Biochemist: What is the target, and where does the binder sit?

Structural biologist: It is a hemerythrin domain-containing protein from Roseobacteraceae. The site is a mostly helical surface next to the target's C-terminal tail, and a 63-residue minibinder lays two helices against it. All structures here are computed, and every verdict on binding is a prediction from a modelled interface, not a measurement.

Biochemist: The target sequence is: MTDLSTQSLHDLNIDEASRPKAPKVSAATDMHRRQGRQLAAIHRHYLMEMAQIGAVLARIEARDTPPEHLKKIVLSLDMAENFRAFGSLCGRECQVLKFHHDIEGSDMFPRIEAAGGGKFREVVAKLLSEHEVVHELIIRLGRAADALADDPGEANFVQAATTYRKLEEVVRSHFGYEETELAEAIGYYLGAI

The starting binder is: SYEELQRRYERAKRDFRAYAQRRAESGDEDTPEEDRELFRMYKQLNSLQFQLWREEQRRLAAR

Folding the sequences together gives this model.
């Protein structure tokens, strides 16, 4: 995969089978593992914040009994508010998520690589490659939200909903891998994120 | 100012790390309230870090 921007949404996937495992940190204690597992709590709340996007999509779906009538329904005040909320949530959550990954790549991951003496290099490289897939999906969700706001209709709604579902799936998988492989190292080498 | 932002960031970082360590030392699972508080502190820390990053980019571009 050389240029993710040219791939279909269906093909923007994380290759879970290729994920290397992190080495054990034999000196780590249960307290270190608990400190590192706090990453999972943070990730759970990112997923909860993203789920607000899903809730707005569900409200939009619930009001559209036939697909060809979606544009008529959007003229209601409630639906206009739902589309505006969707756009705002996508903008906010995508920015927050992108920055979270940028900080990991510029601070936390290099610190783990250095402290681990290079033993975490393969895991960090895989995580960074997964960030590229997430970032492309973030871009596409933003475009899909803008398109839906500019021209409400079934095609733009399906695109926005499908893009959100893919992003949520990819992010959930990515977070799980990071938590599983790095919690011990985060707690032992860094103490906290 | 940048220096003021830096001081706020360092304080938020210390506060977050102290809270996280106290929870880890307590032994067990976090309540939903404790999880929300950890995330709130983390979001505040990240917001300050982002503001510092943006200001640094502005200063580099102005050179």
């Amino acid at each position: 995969m050389t240029d993710l921007s040219t791939q279909s949404l269906h093909d923007l996937n994380i290759d879970e089978a290729s994920r290397p495992k992190a080495p054990k940190v034999s000196a780590a204690t249960d307290m270190h593992r608990r400190q590192g597992r706090q990453l999972a709590a943070i990730h759970r709340h990112y997923l909860m914040e993203m789920a607000q996007i899903g809730a707005v999509l569900a409200r939009i779906e619930a009001r559209d009994t036939p697909p060809e009538h979606l544009k008529k329904i959007v003229l209601s005040l409630d639906m206009a508010e739902n589309f505006r909320a969707f756009g705002s949530l996508c903008g906010r959550e995508c920015q927050v998520l992108k920055f979270h990954h940028d900080i990991e790549g510029s601070d936390m991951f290099p610190r783990i690589e250095a402290a681990g003496g290079g033993k975490f290099r393969e895991v960090v490289a895989k995580l960074l490659s997964e960030h590229e897939v997430v970032h492309e999906l973030i871009i596409r969700l933003g475009r899909a939200a803008d398109a839906l706001a500019d021209d409400p209709g079934e095609a733009n709604f399906v695109q926005a909903a499908t893009t959100y579902r893919k992003l949520e799936e990819v992010v959930r998988s990515h977070f799980g891998y990071e938590e599983t492989e790095l919690a011990e190292a985060i707690g032992y080498y860094l103490g906290a994120i | 100012s940048y220096e003021e932002l830096q001081r706020r960031y360092e304080r938020a970082k210390r506060d977050f790390r102290a809270y996280a360590q106290r929870r880890a030392e307590s032994g067990d699972e976090d309540t939903p309230e404790e999880d929300r508080e950890l995330f709130r502190m983390y979001k505040q820390l990240n917001s300050l870090q982002f503001q510092l990053w943006r200001e640094e980019q502005r200063r580099l571009a102005a050179r």

What happens with binder substitutions Arg17 to Met and Gly27 to Asp?

Structural biologist: Arg17, in the first helix, lies near the like charge of target Arg111, and Gly27, in the loop, grazes target Arg34. Predicted affinity decreases. The variant cannot be placed reliably, so contacts offer no explanation, and the starting binder remains the working design.

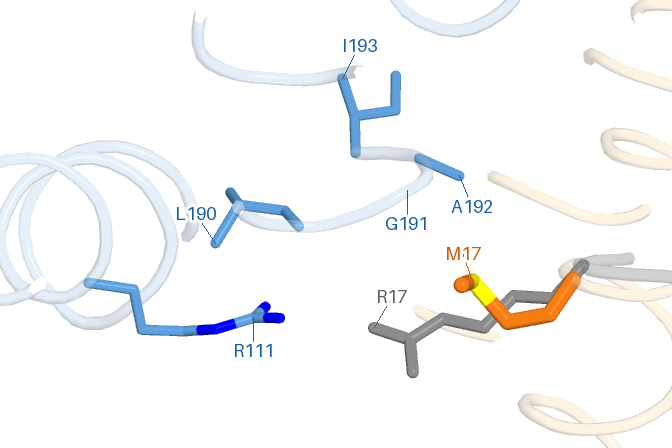
Binder Arg17 to Met near target Arg111 and Leu190 through Ile193, with the old side chain gray, the new one orange and target residues blue. Throughout, dashed lines are the polar contacts of just the one model drawn; only those that persist from model to model count as bonds in the text.

Biochemist: What about Lys43 to Trp?

Structural biologist: Lys43, in the second helix, sits close to the positive target Arg92. Predicted affinity increases, and Trp43 is kept. Its ring rests against target Gln95, Val96 and Phe99. Trading charge repulsion for broad nonpolar contact probably helps. Elsewhere, binder Asp30 gains a salt bridge to target Arg44, while binder Asn46 loses its hydrogen bond to target Tyr46.

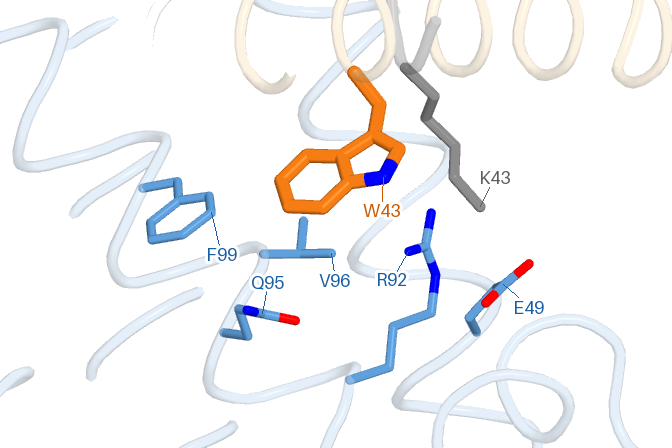
Binder Lys43 to Trp, with target Arg92, Gln95, Val96 and Phe99.

Biochemist: And Phe16 to Tyr together with Asp30 to Thr?

Structural biologist: Phe16, in the first helix, touches target Ile193, and Asp30 makes that salt bridge from the loop. Predicted affinity is lower, so both are dropped. Tyr16 still touches Ile193, while Thr30 offers Arg44 a hydrogen bond instead. Losing the charge pair may be the cost, but this round cannot separate the substitutions.

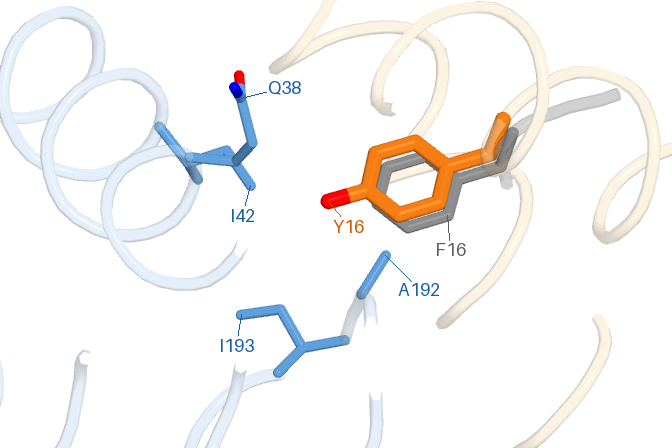
Binder Phe16 to Tyr, with target Gln38, Ile42, Ala192 and Ile193.

Biochemist: How does Asp35 to Glu fare?

Structural biologist: Asp35, in the second helix, lies against target Ala41 and pairs with target Arg44. The substitution lowers predicted affinity, so Asp35 stays. Glu35 retains both contacts, but binder Asp30 loses its bridge to Arg44, and binder Ala24 its packing against target Arg34. The longer side chain may nudge the neighbouring interface out of place.

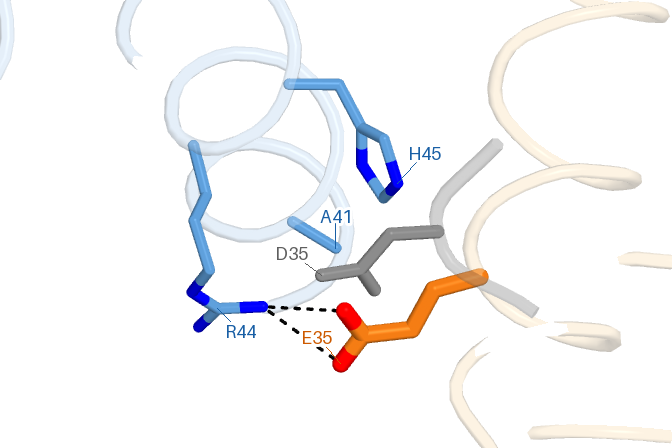
Binder Asp35 to Glu beside target Ala41, Arg44 and His45.

Biochemist: What does Asn46 to Asp do?

Structural biologist: Asn46, in the second helix, contacts target Ile103. Predicted affinity decreases sharply, and the change is discarded. No dependable bound arrangement emerges, so I can only infer that a negative charge is poorly tolerated against this largely nonpolar patch.

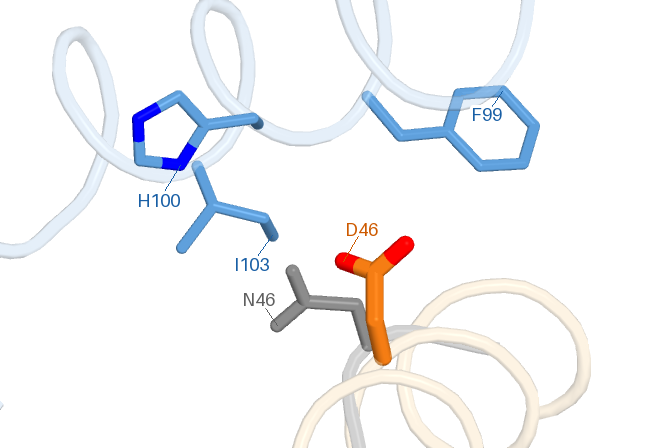
Binder Asn46 to Asp, laid onto the earlier design's pose, with target Phe99, His100 and Ile103.

Biochemist: And Leu38 to Pro?

Structural biologist: Binder Leu38 nestles against target Gln38 and Ile42. Predicted affinity is far lower, so leucine stays. The variant's placement is uncertain. Proline lacks the backbone amide hydrogen that helical hydrogen bonding requires, so it plausibly distorts the second helix as well as removing leucine's packing.

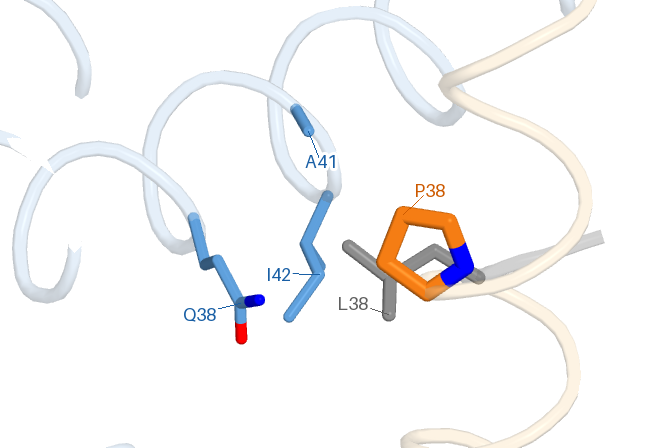
Binder Leu38 to Pro, with target Gln38, Ala41 and Ile42.

Biochemist: What comes of Ser26 to Ala with Phe50 to Tyr?

Structural biologist: Ser26, ending the first helix, has no consistent target contact, and Phe50, in the second, leans on target Phe99. Predicted affinity is higher, and both enter the working design. Ala26 also lacks a steady partner and Tyr50 still meets Phe99, while binder Phe16 and Tyr42 lose packing against target Ile193. These contacts don't explain the gain. Alanine may stabilize the helix, but neither substitution is tested alone.

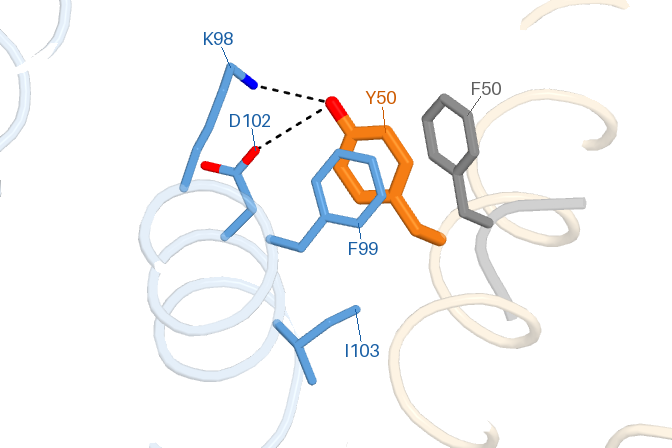
Binder Phe50 to Tyr near target Lys98, Phe99, Asp102 and Ile103.

Biochemist: How about Glu25 to Lys with Gly27 to Asp?

Structural biologist: Glu25, in the first helix, touches target Met31, and Gly27 only brushes target Arg34. Predicted affinity decreases, and neither is kept. Lys25 still touches Met31, and Asp27 gains packing and a salt bridge with Arg34, but binder Gln21 loses its hydrogen bond to target Gln35. Both rounds containing Asp27 fare worse, so the loop may need glycine's flexibility, although each includes another substitution.

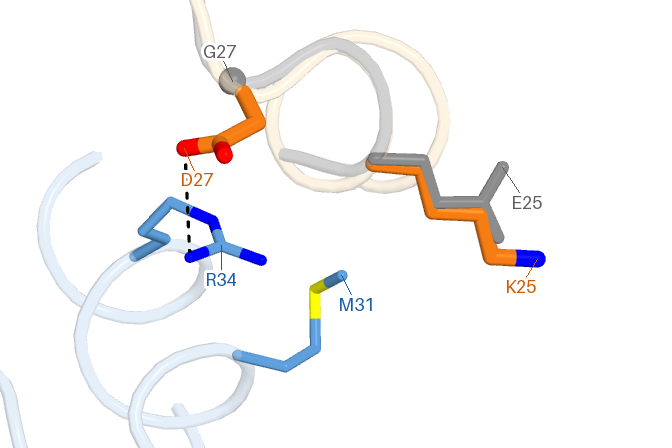
Binder Glu25 to Lys and Gly27 to Asp, with target Met31 and Arg34.

Biochemist: And Phe16 to Tyr paired with Arg36 to Leu?

Structural biologist: Phe16 now just skims target Gln38, Ile42, Ala192 and Ile193, while Arg36, in the second helix, rests on target His45. There is a large decrease in predicted affinity, so both are set aside. Tyr16 makes only glancing contacts, and Leu36 still meets His45. Despite some gains elsewhere, binder Arg17 and Ala24 lose packing against target Ala192 and Arg34, respectively. The binder may sit differently, but the cause cannot be assigned to either substitution.

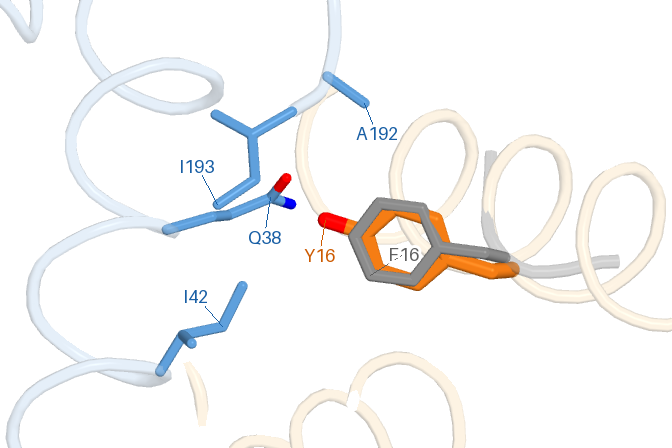
Binder Phe16 to Tyr among target Gln38, Ile42, Ala192 and Ile193.

Biochemist: What happens with Asn46 to Phe?

Structural biologist: Asn46 still contacts target Ile103. Predicted affinity increases, and Phe46 joins the working design. The ring reaches target Ile103, Asp107 and Ile193, although binder Tyr42 and Gln49 give up packing against target His100 and Ile103, respectively. A large nonpolar group probably fills the space between the target's helix and tail, which also fits aspartate's poor showing here.

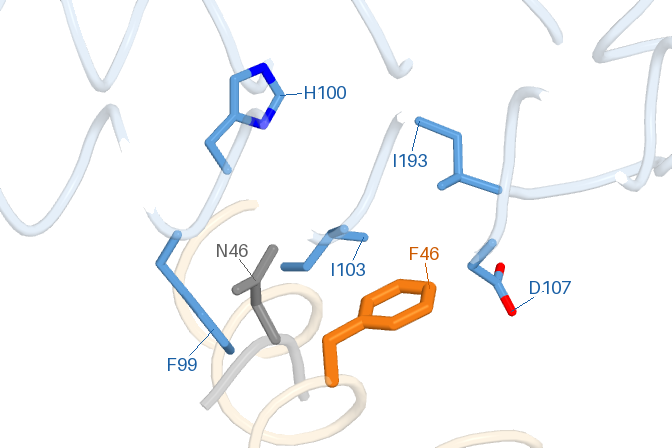
Binder Asn46 to Phe, with target Phe99, His100, Ile103, Asp107 and Ile193.

Biochemist: What about Phe16 to Asn?

Structural biologist: In this working design, Phe16 again lies against target Ile193. Predicted affinity is much lower with asparagine, which is not kept. There is no trustworthy placement to inspect, but a small polar side chain probably cannot cover the target's tail as a ring does.

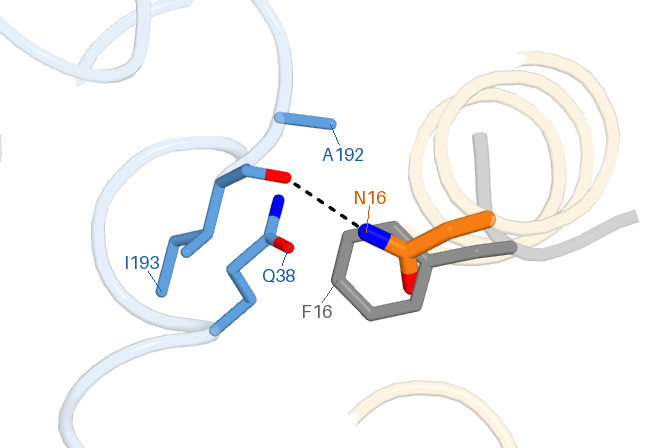
Binder Phe16 to Asn near target Gln38, Ala192 and Ile193.

Biochemist: And Phe16 to Trp?

Structural biologist: Starting from the same contact with target Ile193, predicted affinity is essentially unchanged, and Phe16 stays. Trp16 hydrogen-bonds to the Ile193 backbone, while binder Asp30 and Leu38 gain packing against target Arg44 and Ala41, respectively. A larger ring seems tolerated, but the added contacts bring no clear benefit.

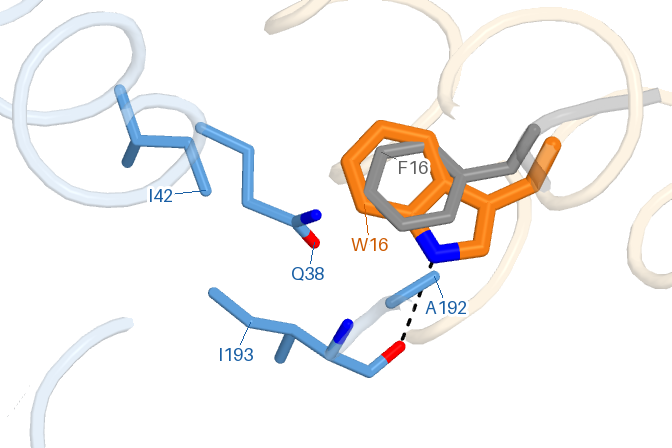
Binder Phe16 to Trp, with target Gln38, Ile42, Ala192 and Ile193.

Biochemist: How does Ala24 to Phe turn out?

Structural biologist: Ala24, in the first helix, sits against target Arg34 and Gln35, and its backbone hydrogen-bonds to Arg34. Predicted affinity decreases greatly, so alanine remains. The variant has no reliable bound position. The likely trouble is crowding, since the helices may approach too closely here to admit a ring.

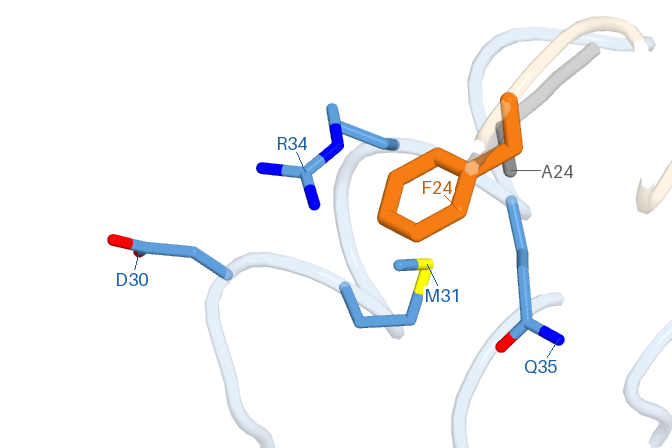
Binder Ala24 to Phe, laid onto the earlier design's pose, with target Met31, Arg34 and Gln35.

Biochemist: What does Phe39 to Leu do?

Structural biologist: Phe39, in the second helix, presses against target Ile42 and His45. Leucine gives far lower predicted affinity and is dropped. It touches the same residues, but its neighbours rearrange: target His45 gains contact with binder Trp43 and loses it with binder Arg36. The hydrogen bond from binder Gln21 to target Gln35 also disappears. The flat ring probably supports a fit that smaller, branched leucine cannot reproduce.

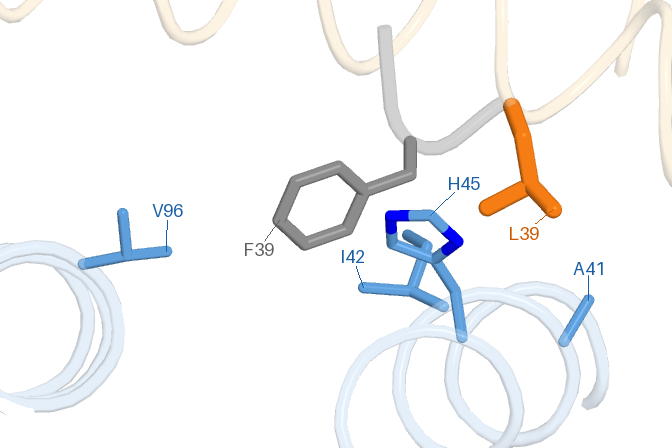
Binder Phe39 to Leu, with target Ala41, Ile42, His45 and Val96.

Biochemist: And Phe16 to Tyr by itself?

Structural biologist: Phe16 starts against target Ile193. Predicted affinity is higher, and Tyr16 is kept. It lies against target Ala192 and Ile193 and hydrogen-bonds to target Gln38. Tyrosine apparently preserves the ring that asparagine lacks while adding a link that neither phenylalanine nor tryptophan makes. The earlier Tyr16 variants lack that bond, and their losses may reflect the accompanying substitutions or their different background, without binder Phe46.

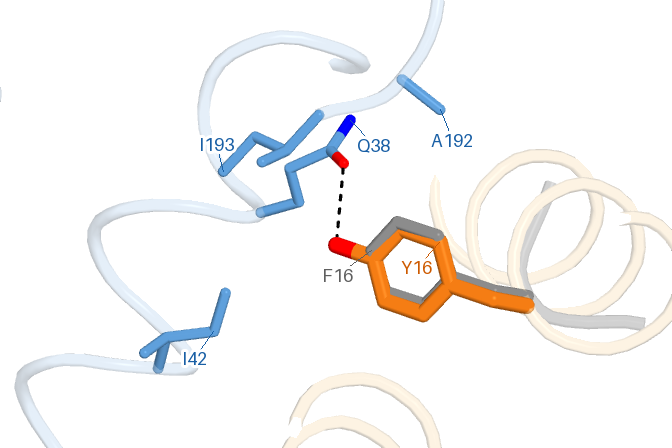
Binder Phe16 to Tyr beside target Gln38, Ile42, Ala192 and Ile193.

Biochemist: Which design comes out best overall?

Structural biologist: The one carrying Phe16 to Tyr, Ser26 to Ala, Lys43 to Trp, Asn46 to Phe and Phe50 to Tyr. Its predicted affinity is far higher than the starting binder's, and its interface is modelled with confidence.

Its sequence is: SYEELQRRYERAKRDYRAYAQRRAEAGDEDTPEEDRELFRMYWQLFSLQYQLWREEQRRLAAR

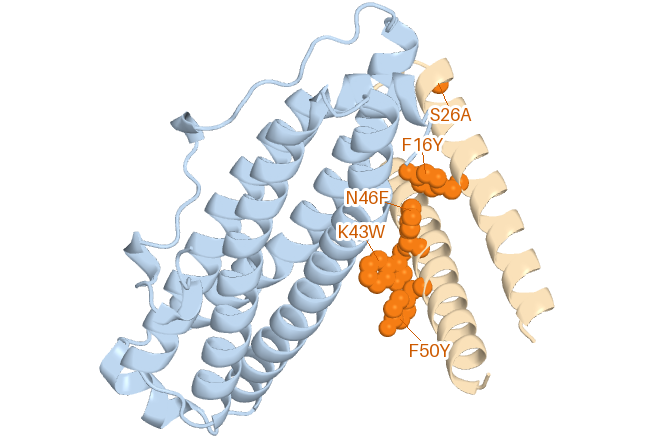
The whole final complex, with the target pale blue, the binder pale orange and side chains that differ from the start as orange spheres.

Biochemist: So what does this target want from a binder?

Structural biologist: The predictions favor an aromatic face on the binder's second helix. Phe39 covers target Ile42 and His45, Tyr42 hydrogen-bonds to target His100, and Trp43, Phe46 and Tyr50 gather around target Phe99. On the first helix, they favor a ring at position 16 against the target's tail, preferably tyrosine reaching target Gln38, and a small residue at 24. Binder Asp30 and Asp35 supply negative partners for target Arg44.

They disfavor bulk at binder position 24, proline at 38, leucine at 39, aspartate at 46, a small polar residue at 16 and a longer acid at 35. Aspartate at 27 is suspect too, though it only appears in pairs, and its salt bridge shows that an attractive new contact need not mean higher predicted affinity.